A binder for this site on a bacterial PadR-family transcription regulator had to cover a chemically uneven surface: a helix bearing glycine, proline, threonine and tyrosine, with charged side chains along its margins. Burying nonpolar atoms is generally favorable, but polar groups stripped of water need new partners.

The target sequence was: MGRKTLETLTESMFYVLMALLRQARCGTEIAEYISAVTQSRVRLGPGTLYTILAKFEEVGLIRETAVEGRKRTYALTDAGLERYEEELVRLRSCLADAEEERRAMDYETEDGAQTVPG

The starting design, a 71-residue minibinder, was: NPGLTPAERRRREAEREARWALELMLKNGLSEEEIQEALRRYARKFISVGFSPARARRIAERTYREVKAAQ

Computed backbone of the complex, before any changes:
């Protein structure tokens, strides 16, 4: 716990970590990956992307790699991978809670009068 | 450090993050158009942490000028 602790990741932060799971990438490649994997649901402009990259570098979740010198690429550190996996656990829990609430809603609907879905 | 209110800390952090992001954008050769779009986003962030719209724009532009001069 000697390094700065990040609060909850934003959706964009989560996808930036995901973009670096299998290979180092430069900023353009990260943005392209995220657009492709989410079918453009998530699109990062330069301001958001580079703010995230700077923050992740500061807290040690990514590092620059020495590649060509012209384009800076970033790779996930062990801490970055750990943070990604922690977020997966959190997201699974959120989804499970939401699905349980949905089941409770369905039970109530079957038990009583029919309602029009909104 | 602990001598600042939470709001003052949020403002300082927003300025620092914009500065670092702009440094990275310049190092990565982003176009002036891309940088100007980012500056508009940073000004909106500055407004969200308590700067007036006019002050937010001036801070964003000054930060970019300073980062560029330090290149």
């Amino acid at each position: 716990m000697g390094r700065k602790t990040l609060e909850t990741l934003t959706e964009s932060m989560f996808y930036v970590l995901m973009a670096l799971l299998r290979q180092a990438r430069c900023g353009t490649e990260i943005a392209e990956y995220i657009s492709a994997v989410t079918q453009s649901r998530v699109r990062l402009g330069p301001g958001t992307l580079y703010t995230i990259l700077a923050k992740f570098e500061e807290v040690g979740l990514i590092r620059e790699t020495a590649v060509e010198g012209r384009k800076r690429t970033y790779a996930l550190t062990d801490a970055g991978l750990e943070r990604y996996e922690e977020e997966l656990v959190r997201l699974r829990s959120c989804l499970a809670d939401a699905e349980e609430e949905r089941r409770a809603m369905d039970y109530e609907t079957e038990d009583g009068a029919q309602t029009v879905p909104g | 450090n602990p001598g600042l209110t939470p709001a003052e800390r949020r403002r300082r952090e927003a300025e620092r993050e914009a500065r670092w992001a702009l440094e990275l954008m310049l190092k990565n050769g982003l176009s002036e158009e891309e940088i100007q779009e980012a500056l508009r986003r940073y000004a909106r962030k500055f407004i969200s942490v308590g700067f007036s719209p006019a002050r937010a724009r001036r801070i964003a532009e000054r930060t970019y000028r300073e980062v560029k001069a330090a290149q």

Every binding verdict, like every structure, came from a computed prediction rather than a measurement. Each variant was built on the running best, initially the starting design.

The variant combining p.Met25Gln and p.Arg41Ile was set against the running best, and its predicted binding was far inferior. Binder Met25, in helix 1, had rested on target Pro46 and Tyr50, while Arg41, in helix 2, had lain against target Gly47 and Thr48, hydrogen-bonding to the latter. The variant could not be placed reliably on the target, and neither edit could be singled out.

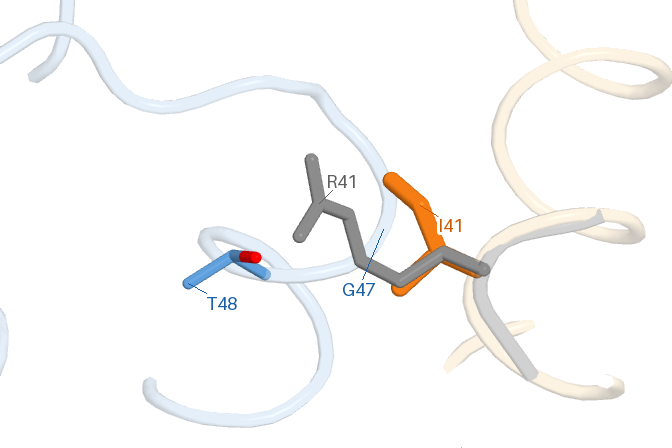
The p.Arg41Ile edit is overlaid on the earlier pose beside target Gly47 and Thr48, with the old side chain gray, the new one orange and target residues blue. Here and below, any dashes link polar atoms that lie close in one sampled model; the description keeps to bonds found in a majority of the models.

For p.Lys27Ser, the computed verdict was that it destabilized binding. Binder Lys27, in helix 1, had leaned on target Arg72 despite their like charges. Serine left the binding mode uncertain, suggesting that the long side chain was worth more than any relief from repulsion.

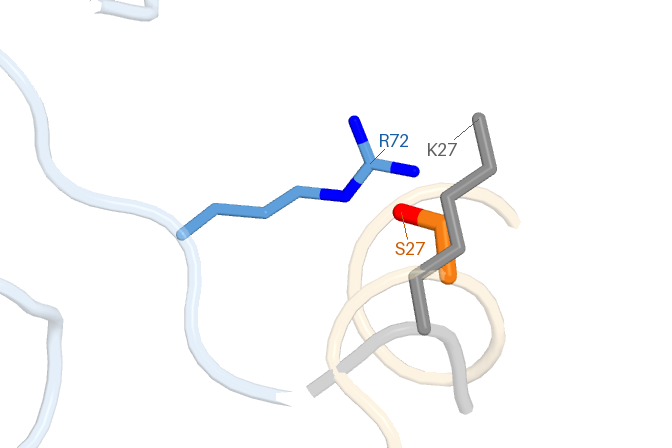
The p.Lys27Ser edit is shown with target Arg72.

The edit p.Tyr42Thr seemed to hurt predicted binding badly. Binder Tyr42, in helix 2, had hydrogen-bonded to target Thr51 and the backbone of Gly47. Threonine, which gave no dependable complex, kept a hydroxyl but lacked both the reach and the aromatic ring.

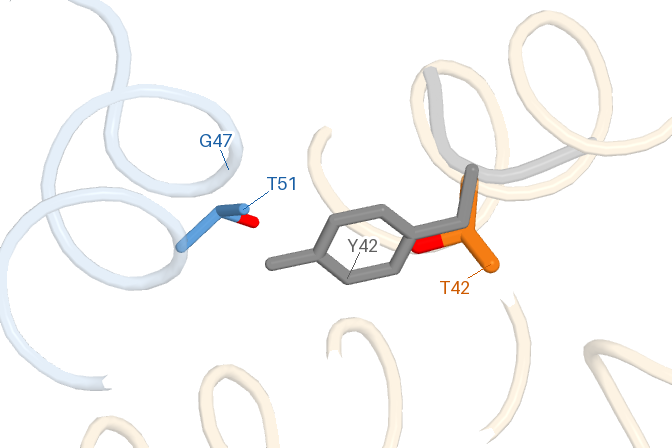
The p.Tyr42Thr edit is overlaid on the earlier pose near target Gly47 and Thr51.

After p.Glu17Phe, the binder was expected to bind far more loosely. Its Glu17, in helix 1, had formed a salt bridge with target Lys55. No clear arrangement emerged with phenylalanine, so the cause might have been lost charge pairing, added bulk or both.

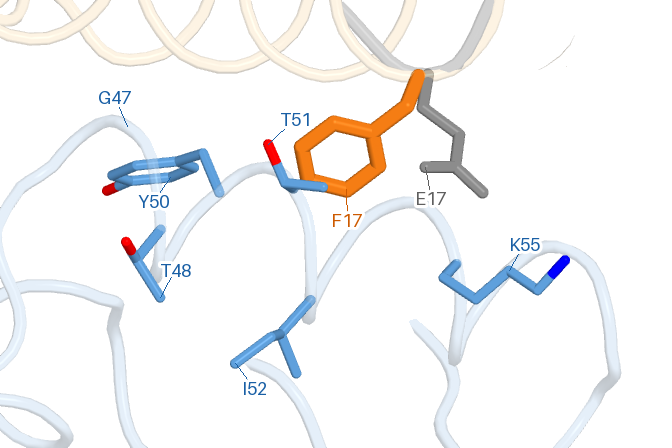
The p.Glu17Phe edit is overlaid on the earlier pose with target Gly47, Thr48, Tyr50, Thr51, Ile52 and Lys55.

Together, p.Met25Ile and p.Tyr42Phe were predicted to be highly detrimental to binding. The first put a stiffer, beta-branched residue where methionine had covered target Pro46 and Tyr50. The second removed the hydroxyl that had bonded to target Gly47 and Thr51. The modelled complex was unreliable, and this variant alone could not apportion the loss.

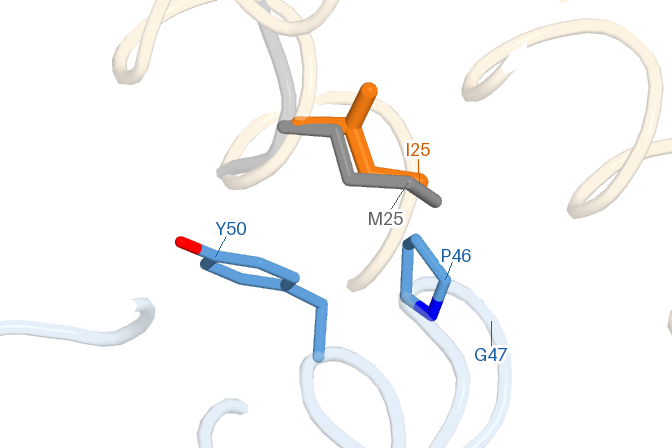
The p.Met25Ile edit is overlaid on the earlier pose by target Pro46, Gly47 and Tyr50.

Compared with the running best, p.Ala38Leu gave far inferior predicted binding. Binder Ala38, in helix 2, had only grazed target Gly47. Leucine yielded no convincing fit, plausibly because there was little room so near the target's backbone.

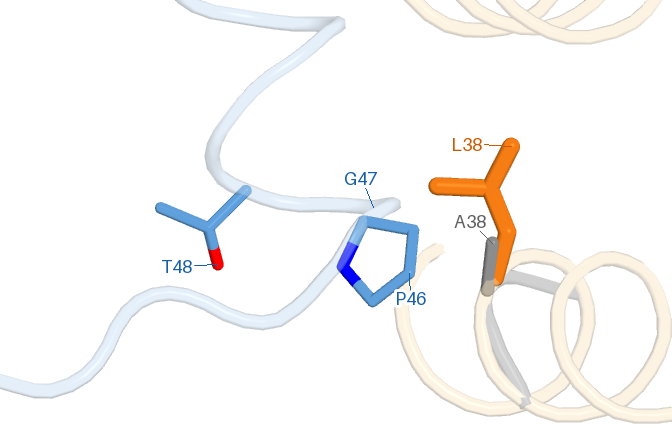
The p.Ala38Leu edit is overlaid on the earlier pose by target Pro46, Gly47 and Thr48.

For p.Tyr42Phe alone, the computed verdict was strongly stabilizing, and this variant became the running best. Binder Phe42 gave up the hydrogen bonds to target Gly47 and Thr51 and only brushed those residues, so the contacts did not explain the gain. Given the threonine result, the position perhaps suited an aromatic ring without a hydroxyl that was costly to bury. The comparison also pointed to p.Met25Ile as the damaging member of the earlier pair.

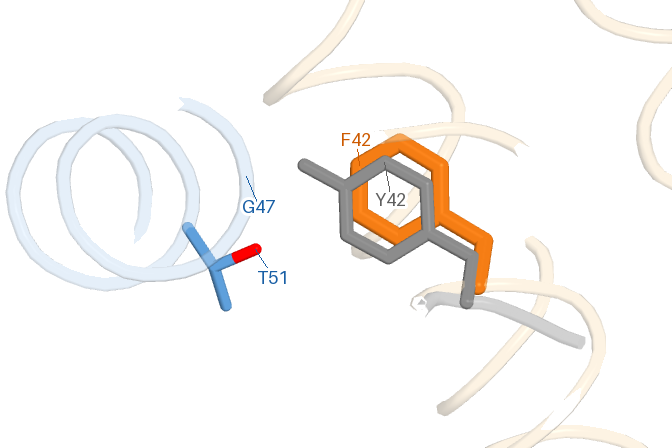
The p.Tyr42Phe edit is shown with target Gly47 and Thr51.

The edit p.Asn28Leu appeared to harm modelled binding severely. Binder Asn28, in helix 1, had nestled against target Tyr50 and Arg72 and hydrogen-bonded to Tyr74. Leucine, similar in size but nonpolar, could not be positioned with confidence, suggesting that the amide mattered.

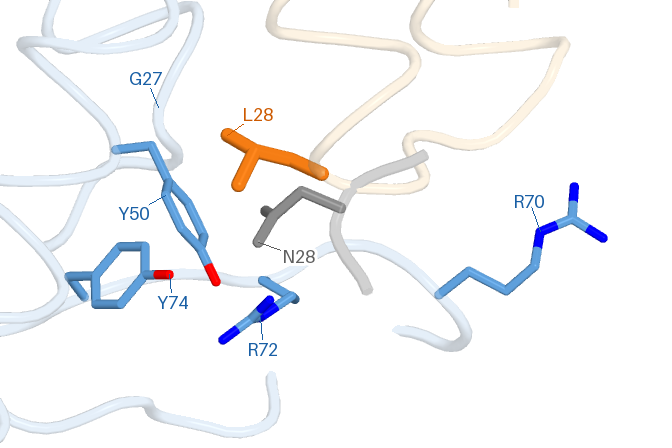
The p.Asn28Leu edit is shown among target Gly27, Tyr50, Arg70, Arg72 and Tyr74.

After p.Trp20Gln, the binder was expected to bind more tightly, and the edit was carried forward with Phe42. Binder Trp20, in helix 1, had lain on target Glu58, whereas glutamine only skimmed Ala54 and Glu58. Elsewhere, binder Arg16 gained a salt bridge with target Glu58, although it also approached the like-charged Lys55, and binder Lys27 gained one with target Glu64. Removing the bulky indole may have let these charges pair.

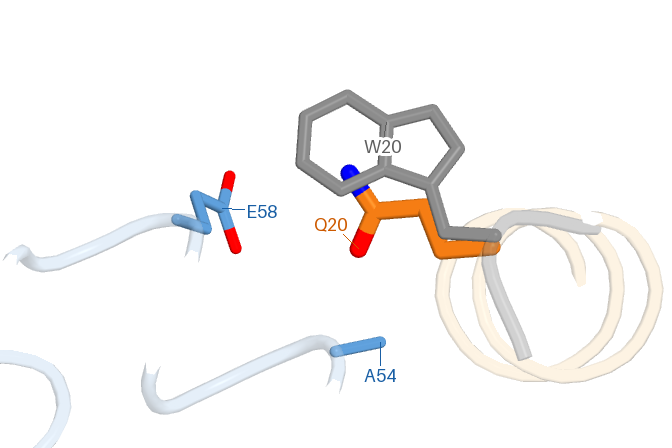
The p.Trp20Gln edit is shown with target Ala54 and Glu58.

The pair p.Lys27Ala and p.Glu37Asp was predicted to be detrimental relative to the running best. Binder Ala27 still touched target Arg72 but lost lysine's backbone hydrogen bond to it and the salt bridge with Glu64. In helix 2, Glu37 had lightly touched target Pro46, while the shorter aspartate made no lasting contact. Either edit could have contributed.

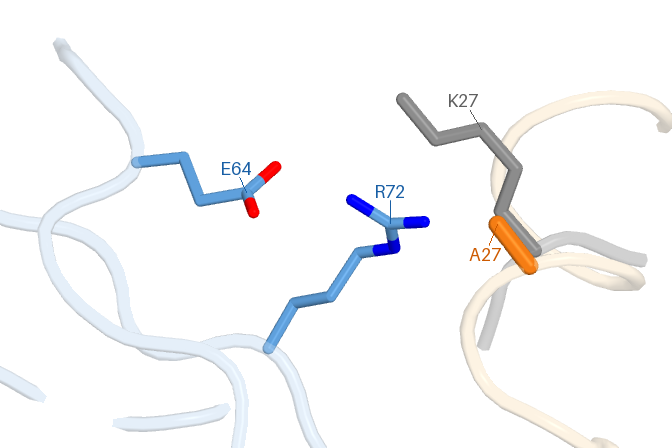
The p.Lys27Ala edit is shown with target Glu64 and Arg72.

Set against the running best, p.Lys27Leu was inferior in predicted binding. Leucine kept the contact with target Arg72 and removed the repulsion, but lost the backbone hydrogen bond and the Glu64 salt bridge. Nonpolar bulk apparently could not replace lysine's combination of length and charge.

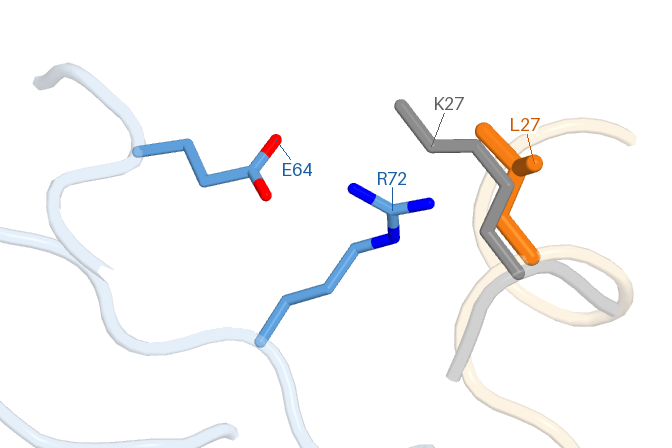
The p.Lys27Leu edit is shown with target Glu64 and Arg72.

For p.Leu24Ile with p.Lys27Ala, the computed verdict was strongly destabilizing. Binder Leu24, in helix 1, had fitted against target Tyr50, Leu53, Ala54 and Tyr74, whereas isoleucine reached only Tyr50 and Ala54. Ala27 again lost the salt bridge with target Glu64 but kept the backbone hydrogen bond to Arg72. The drop exceeded that of the earlier Ala27 variant, hinting that leucine's shape mattered, although p.Leu24Ile was never tested alone.

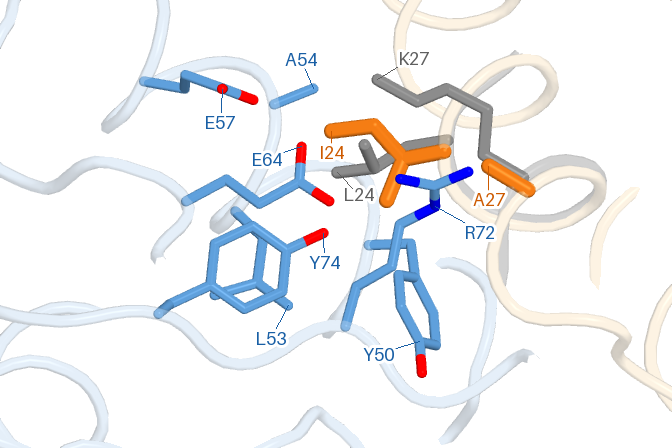
The p.Leu24Ile and p.Lys27Ala edits are shown with target Tyr50, Leu53, Ala54, Glu57, Glu64, Arg72 and Tyr74.

The edit p.Arg16Tyr seemed not to matter for predicted binding and was not kept. In binder helix 1, tyrosine replaced the salt bridge to target Glu58 with a hydrogen bond and packing, and removed the like charge near Lys55. These changes may have roughly cancelled.

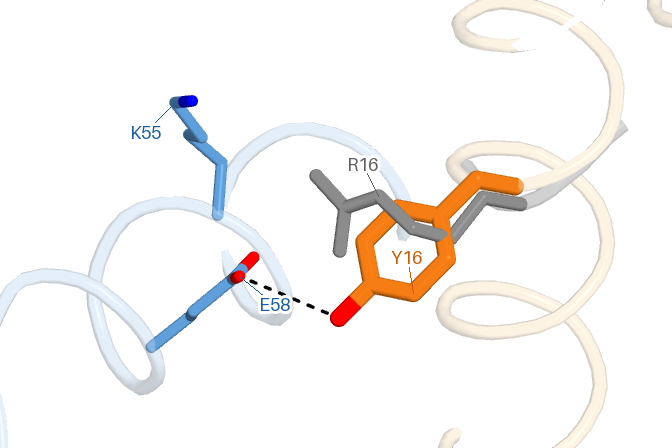
The p.Arg16Tyr edit is shown with target Lys55 and Glu58.

After p.Ile35Val, the binder was expected to bind as before, and the running best stood. Neither residue at this helix 2 position engaged the target consistently, which probably explained the indifference.

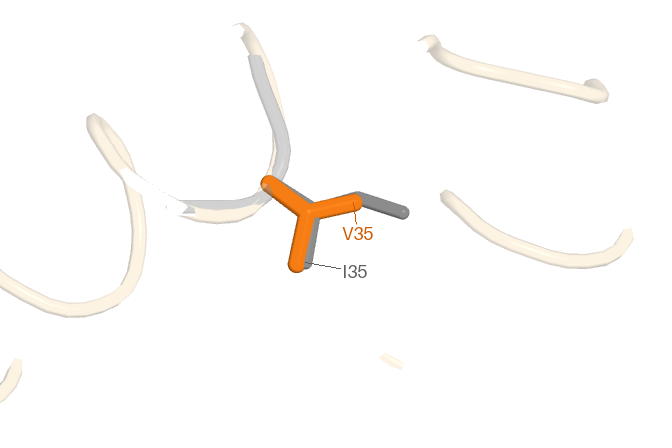
The p.Ile35Val edit is shown with no target residue near enough to draw.

The edit p.Glu34Arg was predicted to be very detrimental to binding. Binder Glu34, in helix 2, had sat against target Pro46, and arginine produced no trustworthy complex. Greater length or reversed charge might have been responsible, but the old contact did not reveal which.

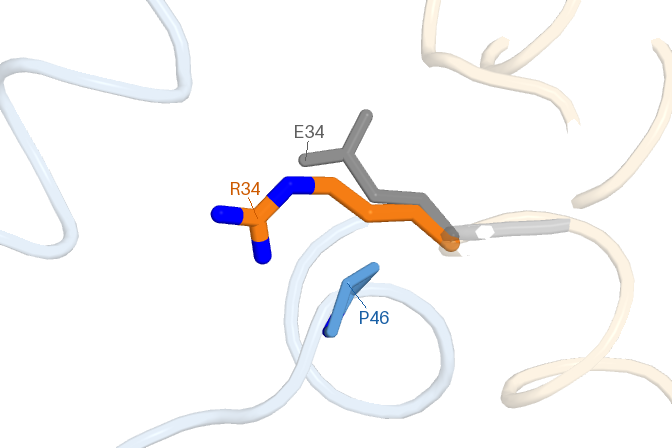
The p.Glu34Arg edit is overlaid on the earlier pose beside target Pro46.

When p.Ala21Asn was weighed against the running best, its modelled binding was far inferior. The methyl group of binder Ala21, in helix 1, had tucked against target Tyr50 and Thr51. With asparagine the binder found no secure placement, presumably because a larger, polar group did not suit that close fit.

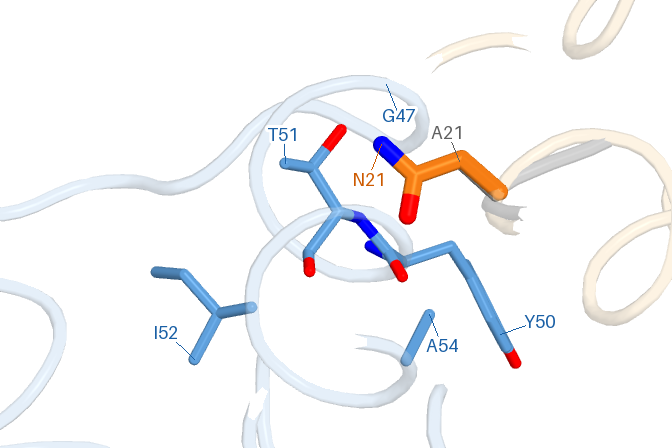
The p.Ala21Asn edit is overlaid on the earlier pose with target Gly47, Tyr50, Thr51, Ile52 and Ala54.

For p.Asn1Phe with p.Arg41Glu, the computed verdict was stabilizing, and both edits were kept. Binder position 1, in a loop, made no persistent target contact before or after. Arg41 had lain against target Gly47 and Thr48. Glu41 instead lay against Gly45 and Gly47, kept a hydrogen bond to Thr48 and added bonds to the backbone of Gly47 and Thr48, while binder Glu37 settled onto target Pro46. A carboxylate suits the free backbone NH groups at the start of a helix, making Glu41 the more plausible contributor, though no variant isolated it.

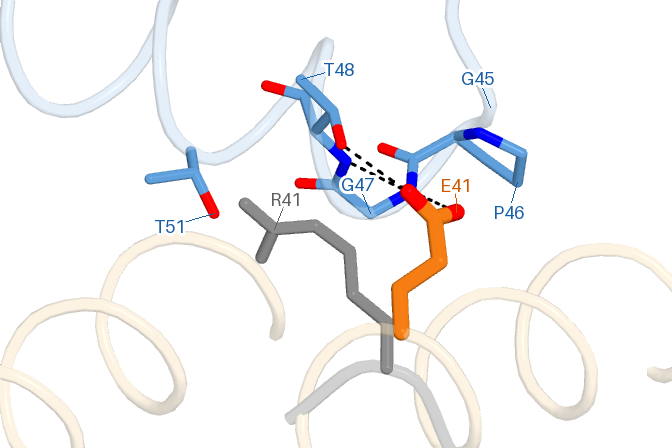
The p.Arg41Glu edit is shown with target Gly45, Pro46, Gly47, Thr48 and Thr51.

The overall best design carried p.Asn1Phe, p.Trp20Gln, p.Arg41Glu and p.Tyr42Phe. It was predicted to bind far better than the start, with a confidently modelled interface, although the salt bridges seen earlier were absent from it.

Its sequence was: FPGLTPAERRRREAEREARQALELMLKNGLSEEEIQEALREFARKFISVGFSPARARRIAERTYREVKAAQ

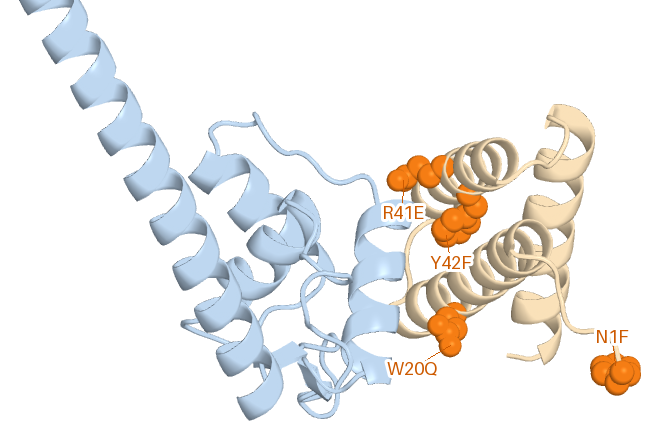
The whole final complex is shown with the target pale blue, the binder pale orange and side chains that differ from the start as orange spheres.

For this target, the predictions favored a close nonpolar fit around its Tyr50, supplied by a small Ala21, by Leu24 and by a flexible Met25 on the binder, with Leu30 alongside. At the edge they favored the amide of binder Asn28 facing target Tyr74, lysine at position 27, and glutamine over tryptophan at position 20. Around target Gly45 to Thr48, the preferred binder set Glu34 and Glu37 against the proline, offered Glu41 to the backbone and laid the hydroxyl-free ring of Phe42 on Gly47.

The predictions disfavored added bulk at binder positions 21 and 38, phenylalanine at 17, shorter uncharged residues at 27, leucine at 28, arginine at 34 and threonine at 42. They also argued against beta-branched isoleucine at 25 and, less certainly, at 24.